Mutating a minibinder against a Marinobacter DUF2796 domain-containing protein

The target is a DUF2796 domain-containing protein from Marinobacter.

Target sequence: MKFQYPITLISILTLGLYSVSTVAQQNLQAHQHGMAELQVAISGEQIDVLLLSPAYNLVGYEHPPRSAEQHQTLESAVAWLKHTALVDTPHQQCTPEQSHVLTSWNDQHADHHGHGHDHDHDSSGHSDIEIIQRLHCPGLSDINELQTELFDRFPGVEKLKAQWVSPQGQNGARLSPGKHRFQLGR

Starting binder sequence: QPLATDEELARLRERMRELFRILSGESPEDDNDDQEYIYFPNSDPALTQELQDTFILYRPQVFARLNAQ

This is the structural model for those sequences.
Amino acid sequence: MKFQYPITLISILTLGLYSVSTVAQQNLQAHQHGMAELQVAISGEQIDVLLLSPAYNLVGYEHPPRSAEQHQTLESAVAWLKHTALVDTPHQQCTPEQSHVLTSWNDQHADHHGHGHDHDHDSSGHSDIEIIQRLHCPGLSDINELQTELFDRFPGVEKLKAQWVSPQGQNGARLSPGKHRFQLGR
Amino acid sequence: QPLATDEELARLRERMRELFRILSGESPEDDNDDQEYIYFPNSDPALTQELQDTFILYRPQVFARLNAQ
């Protein structure tokens, strides 16, 4: 597989007005409190899911748990994330066959010294939680709508940028509390 | 098969983001949060296939790392 980066060239060509903001926006876009990213691949009756969120949205803090309450909050969040399909059919037919929760806790002392070159490596003061699922969804070929329970479980998630790909193409939607369903467009 | 490094996984994750951005035509600095649906005007089957392939490669490599821990 060969990777091509055509948009990087286009961004460079518009340097006059956007050079600083392009770099800053790219480095910070995935780590805004209240915002999370959901990427989905659909094939047959299988759904592959990647959720990336600031830890703050899910647990309310950005460091390794310190108090008993923080440990309990993280354990509860991880248990739910491991056993709940992050996207599901209207009749809740999806089952996680694999679900892994990855935490990335920043050491604020270690990150202060290398800011210019390591922004993609969890910049100082940022901690993320990444969830990766493989879902089995019987009857998925007859379904054109998915939904998520994320907003009900995690009130800290205010906006969710969902993007998905299937053999028919790609689509995306910006979800929020009360707008937790989306059409696949297939 | 050798385990992917953290850098390789990060590169695959960023490539997936970039492919979605190319296909949508969204600028990195102009995230139009007011629109409910993301329009994908750039219908490119080769890039769509690359997006699927990148997604498929990323997940197994994360699971292989987790199982090796």

All structures and binding outcomes here are computed predictions, not measurements.

Say we engineer Y39D/L66A into the starting binder. Is the prediction a gain, a loss, or no real change in binding?

Result: A large predicted gain, and both mutations are carried forward. In the binder's third helix, Ala66 touches target His100 as leucine did, while loop position 39 has no steady target contact before or after. The binder shifts, bringing its Asp30 and Asp33 to target Arg174 and its Asp34 into a salt bridge with target Lys159. These contacts may explain the gain, but neither mutation can be credited alone.

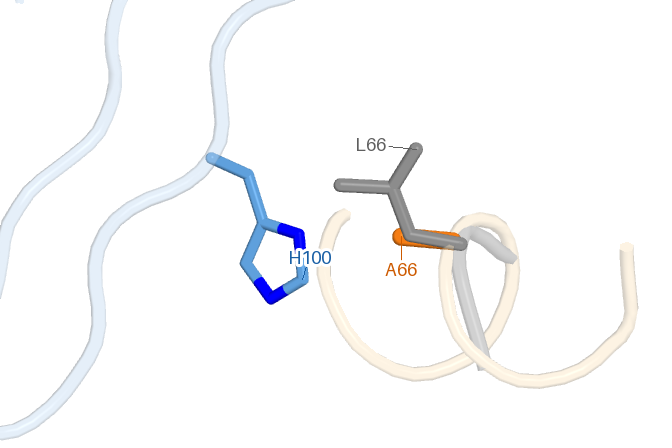
L66A beside target His100, with the old binder laid onto the new pose, the old side chain gray, the new one orange and the target blue. The close-ups each come from a single predicted structure, whose polar contacts are dashed; some don't hold up in repeat predictions, and the text doesn't count them.

Does T48I damage the interface between the best design so far and the target?

Result: Yes, predicted binding suffers. Binder Thr48, in the third helix, rests against target Gly169 and hydrogen-bonds to Gln170. Isoleucine touches Gln170 but lacks the hydroxyl for that bond, a likely reason for the loss.

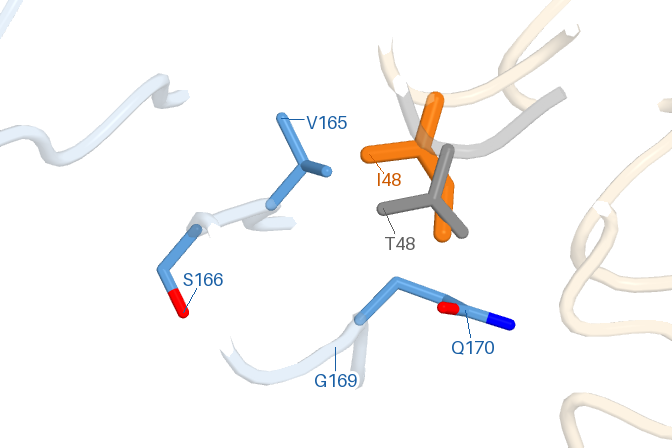
T48I near target Val165, Gly169 and Gln170.

Does F20W/L23V compromise binding?

Result: Yes, predicted binding is severely compromised. In the binder's first helix, Phe20 lies against target Gln39, Gln163 and Trp164, and Leu23 against target Gln170. The mutant cannot be placed reliably on the target. Tryptophan may be too bulky or valine too short, but their effects cannot be separated.

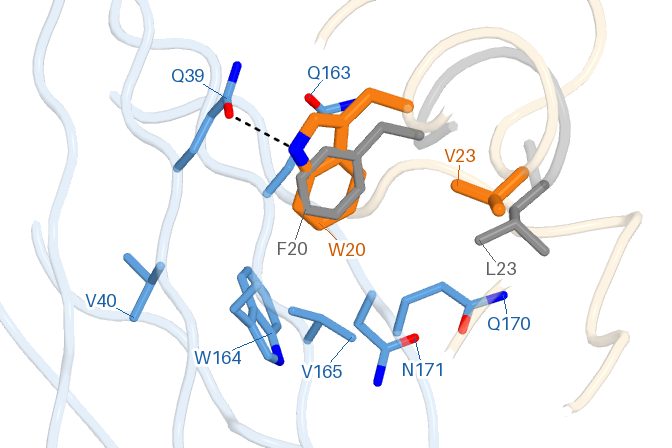
F20W/L23V near target Gln39, Gln163, Trp164 and Gln170.

Is the I38D mutant predicted to bind more strongly or more weakly?

Result: It is predicted to bind far more weakly. Ile38, in the binder's loop, contacts target Lys161, Gly172 and Arg174, and its backbone hydrogen-bonds to that of Gly172. With aspartate, no dependable pose emerges. Despite the positive charges nearby, this spot probably suits a nonpolar group that can lie along the carbon stems of lysine and arginine.

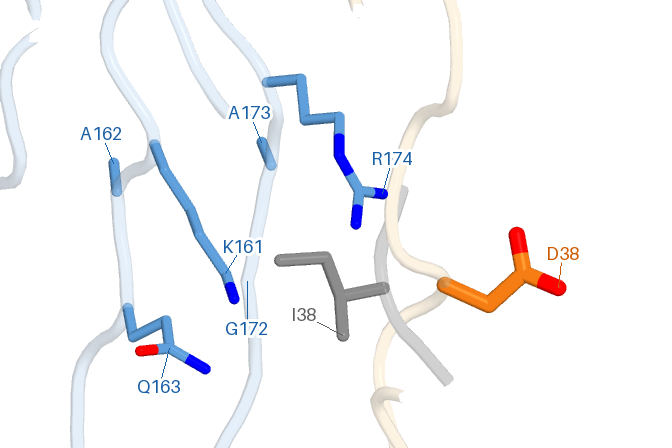
I38D laid onto the earlier design's pose, near target Lys161, Gly172 and Arg174.

Could you tell me whether I38F improves affinity for the target?

Result: No, predicted affinity drops sharply. Phenylalanine keeps binder position 38 nonpolar, yet the binding arrangement is again uncertain. Shape probably matters too, with a flat ring fitting less well than branched isoleucine beside target Lys161, Gly172 and Arg174.

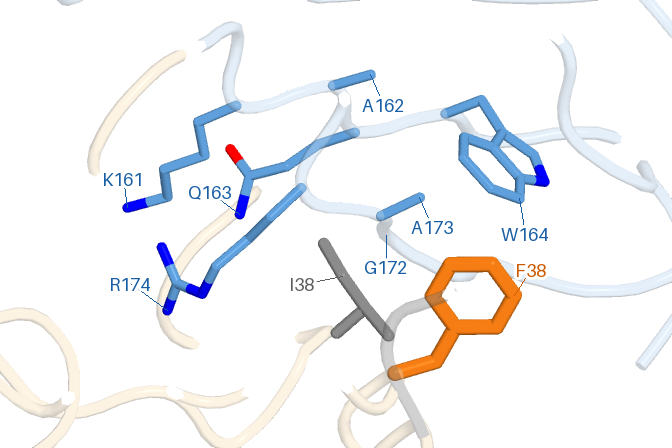
I38F near target Lys161, Gly172 and Arg174.

Say we introduce Q52F. Should we expect a gain, a loss, or no real change in binding?

Result: A predicted gain, and this mutant becomes the best design so far. Gln52, in the binder's third helix, touches target Val165, Ser166 and Pro167. Phenylalanine keeps those neighbors and also reaches target Ala41 and Ser43. Its ring probably covers this largely nonpolar patch better than a polar amide does.

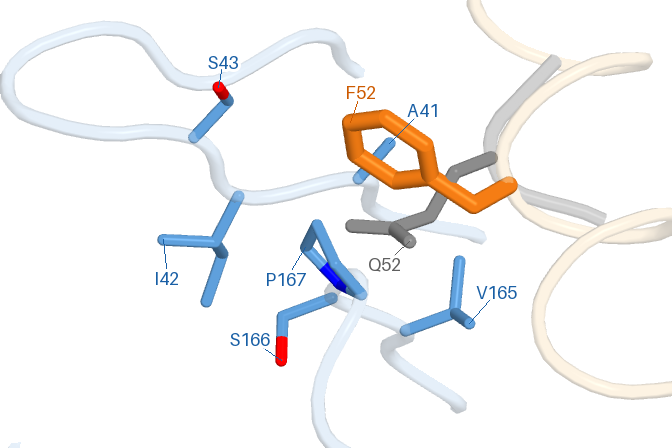
Q52F near target Ala41, Ser43, Val165 and Pro167.

Would D31W/F55M damage the interface?

Result: Yes, predicted binding suffers greatly. Binder Asp31, in the second helix, forms a salt bridge with target Lys161, and binder Phe55, in the third, covers target Gln39, Val40, Ala41 and Leu50. The mutant has no trustworthy pose. Losing the charge, the Phe55 ring or both could be responsible.

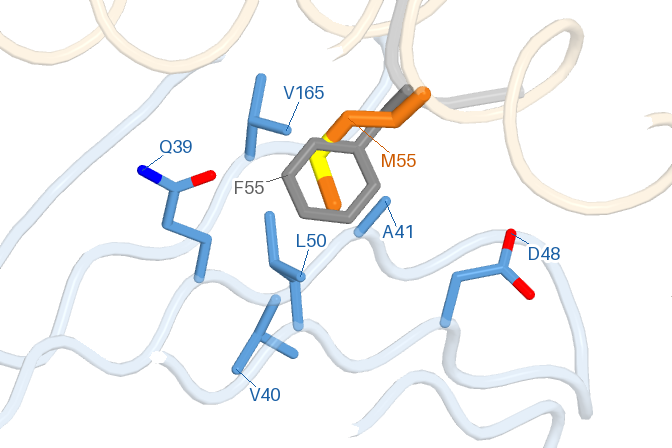
F55M near target Gln39, Val40, Ala41 and Leu50.

Is binding compromised by D33E/D34E?

Result: No, predicted binding is about the same, and the mutations are not kept. In the binder's loop, Asp33 touches target Arg174 and makes a backbone hydrogen bond to it, while Asp34 pairs with target Lys159. Glu33 only grazes Arg174, and Glu34 has no lasting partner, suggesting that these contacts are dispensable, at least while the negative charges remain.

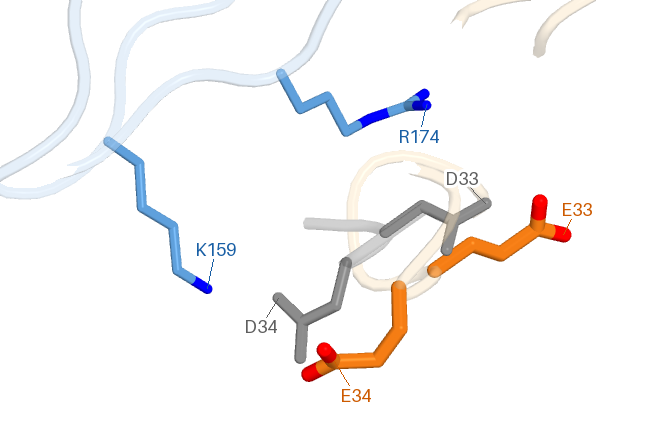
D33E/D34E near target Lys159 and Arg174.

With Phe52 now in the binder, is T48I predicted to strengthen or weaken binding?

Result: It is predicted to weaken it greatly. Binder Ile48 touches both target Gly169 and Gln170, but threonine's hydrogen bond to Gln170 is again missing. That points to the hydroxyl, although the contacts do not explain why the loss is larger this time.

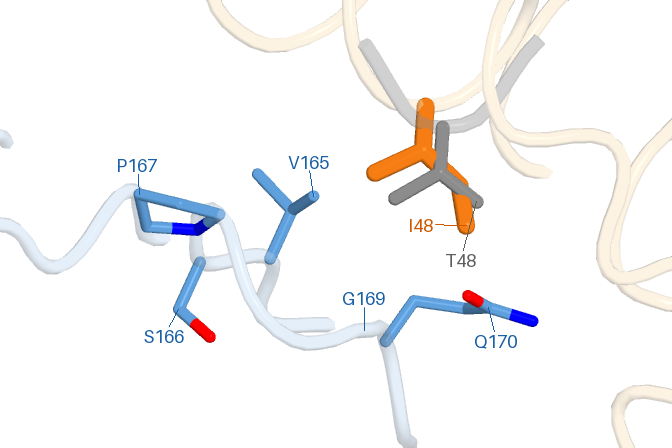
T48I near target Pro167, Gly169 and Gln170.

Does S43G improve the binder's affinity?

Result: No, predicted affinity falls steeply. The binder's loop residue Ser43 hydrogen-bonds to target Gln170, which glycine merely brushes. The missing hydroxyl probably matters, and glycine's flexibility may also loosen the loop.

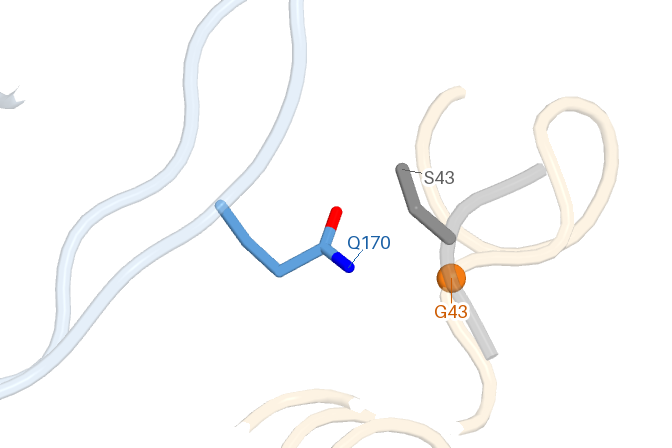
S43G beside target Gln170.

Suppose we build in R17K/F55L. Is the prediction a gain, a loss, or no real change?

Result: A large predicted loss. Arg17, in the binder's first helix, forms a salt bridge with target Glu37, while binder Phe55 lies across the target's strands. Lysine keeps the charge and leucine the nonpolar character, yet no reliable complex is predicted. Arginine's reach or phenylalanine's broad face may be needed.

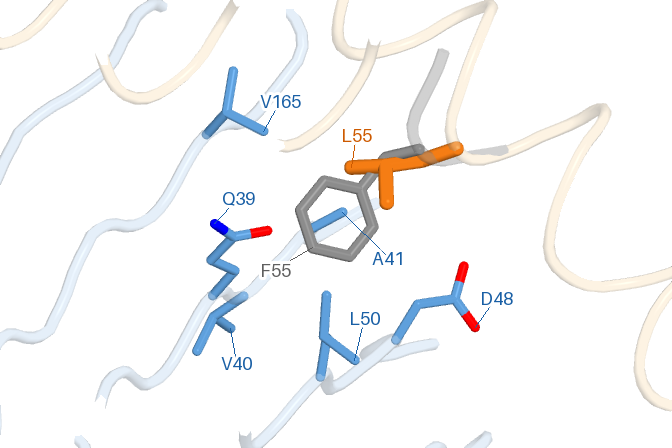
F55L near target Gln39, Val40, Ala41 and Leu50.

Can you tell whether D30Y/F63T damages the interface?

Result: It does, and predicted binding suffers badly. Phe63, in the binder's third helix, spans target Gln98, Ser99, His100, Ile132 and Gln133, whereas threonine reaches only His100, albeit with a hydrogen bond. In the second helix, binder Tyr30 loses aspartate's backbone hydrogen bond to target Arg174, and the pose shifts. The lost coverage at position 63 is a plausible cause, though it is not tested alone.

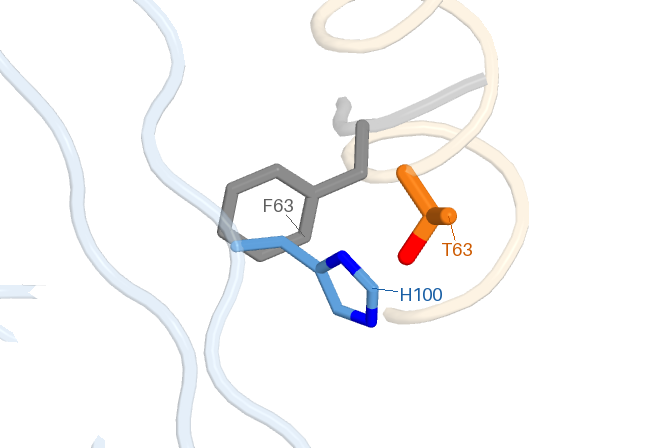
F63T beside target His100, with the old binder laid onto the new pose.

Does R17S/I38T compromise binding?

Result: Yes, predicted binding is heavily compromised. Binder Ser17 cannot form the salt bridge to target Glu37 and scarcely reaches Gln39. Binder Thr38 only skims target Asn171 and Gly172, losing isoleucine's packing and backbone hydrogen bond. Both mutations may contribute.

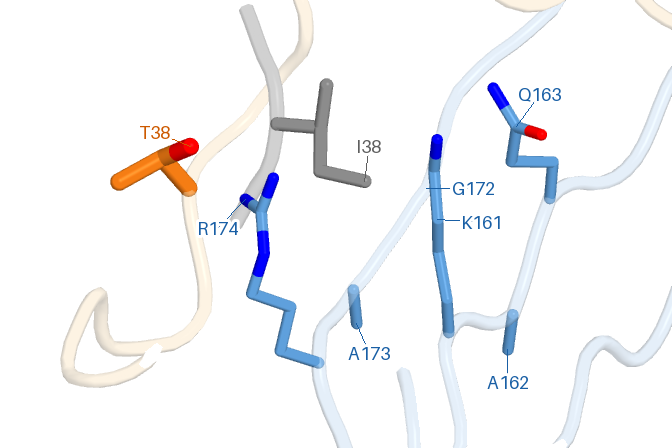
I38T near target Lys161, Gly172 and Arg174.

Is R17Q predicted to strengthen or weaken binding?

Result: It is predicted to weaken it. Binder Gln17 hydrogen-bonds to target Gln39 in place of arginine's salt bridge with target Glu37. Since this is the only mutation, it suggests that a neutral hydrogen bond does not make up for the charge pair.

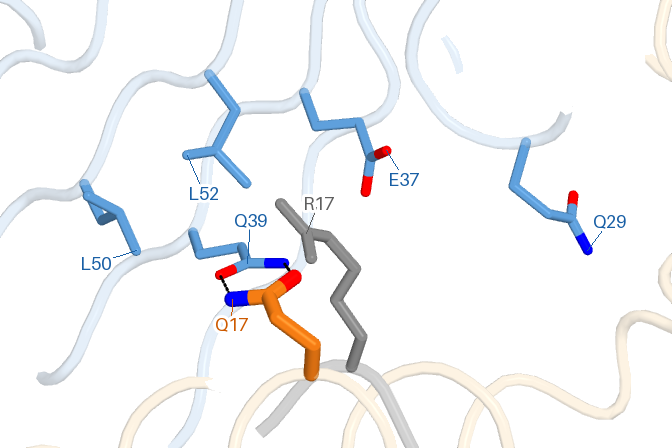
R17Q near target Glu37 and Gln39.

Could you say whether P60D improves affinity?

Result: Yes, predicted affinity improves, and this mutant becomes the best design so far. Neither residue at binder position 60 steadily contacts the target. Proline tends to disrupt helices, so replacing it may let the third helix settle better. Consistent with that, binder Phe55, Tyr58 and Phe63 gain contacts with target Val49, Glu130 and Arg134, respectively.

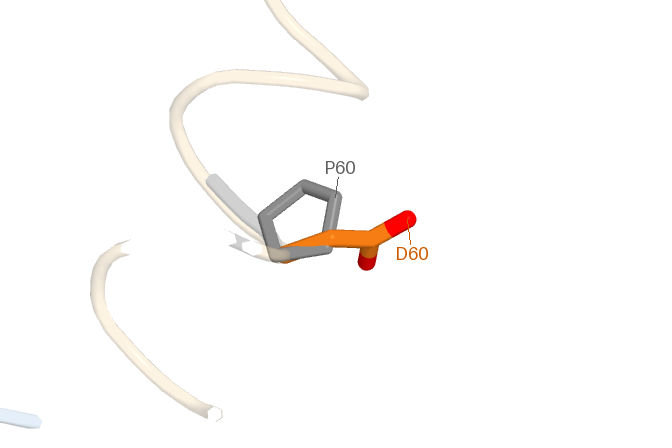
P60D, with no target residue close enough to be drawn.

Say we make I38F/F40Y. Should we expect a gain, a loss, or no real change in binding?

Result: A predicted loss. Binder Phe38 keeps the backbone bond to target Gly172 and trades contact with Ala173 for Gln163. In the same loop, binder Phe40 touches target Gln170 and Asn171, but tyrosine retains only Asn171. The pose shifts, and binder Asp30, Asp31 and Asp33 lose bonds to target Arg174 or Lys161, perhaps because the larger side chains displace the loop.

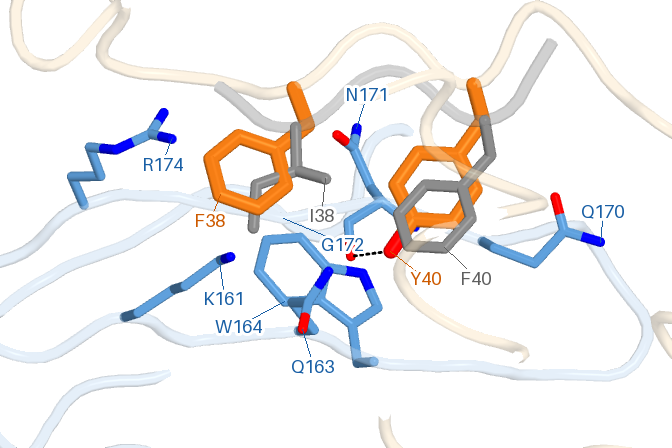
I38F/F40Y near target Lys161, Gln163, Asn171 and Arg174.

Would F20H/L51M damage the interface?

Result: Yes, predicted binding suffers greatly. Binder Phe20 contacts target Gln39, Gln163, Trp164 and Val165; histidine keeps only Gln163 and adds a hydrogen bond to target Gln170. In the third helix, binder Met51 retains leucine's contact with target Val165 and adds Gln163. Bonds to target Lys161 and Arg174 are lost elsewhere. The smaller, more polar ring may be responsible, but methionine's part cannot be excluded.

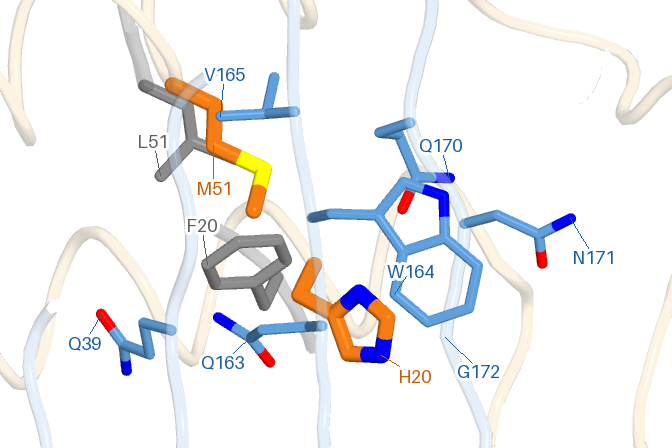
F20H/L51M near target Gln163, Trp164, Val165 and Gln170.

The best design overall carries Y39D/Q52F/P60D/L66A. It is predicted to bind far better than the start, with a confidently modelled interface.

Final binder sequence: QPLATDEELARLRERMRELFRILSGESPEDDNDDQEYIDFPNSDPALTQELFDTFILYRDQVFARANAQ

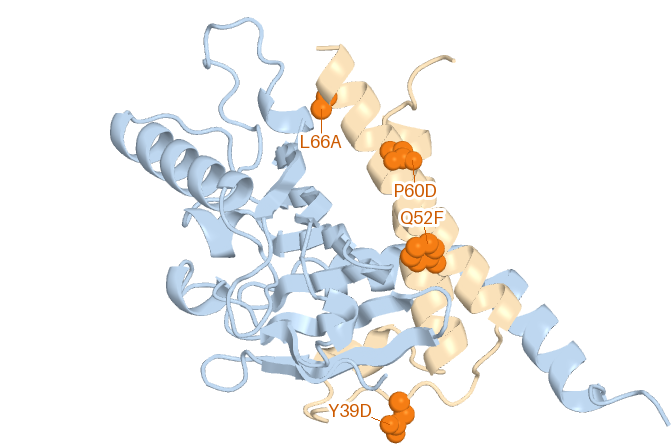
The whole final complex, with the target pale blue, the binder pale orange and the side chains that differ from the start as orange spheres.

Against this target, the predictions favor broad nonpolar coverage of its strands, with phenylalanine at binder positions 20, 52, 55 and 63 and isoleucine at 38. Single mutations support positions 38 and 52, while the evidence for the others comes from paired mutations. Among polar contacts, the predictions favor binder Arg17 opposite target Glu37, and the hydroxyl-bearing binder Ser43 and Thr48 beside target Gln170. An acidic stretch of the binder faces target Lys159, Lys161 and Arg174, and it tolerates glutamate at positions 33 and 34. Binder Asp60 is preferred to proline, and Asp39 and Ala66 are favored as a pair.

The predictions argue against removing those hydroxyls, neutralizing binder position 17, or putting aspartate or an aromatic ring at 38. They also suggest caution in replacing the binder's interface phenylalanines, even with other nonpolar side chains.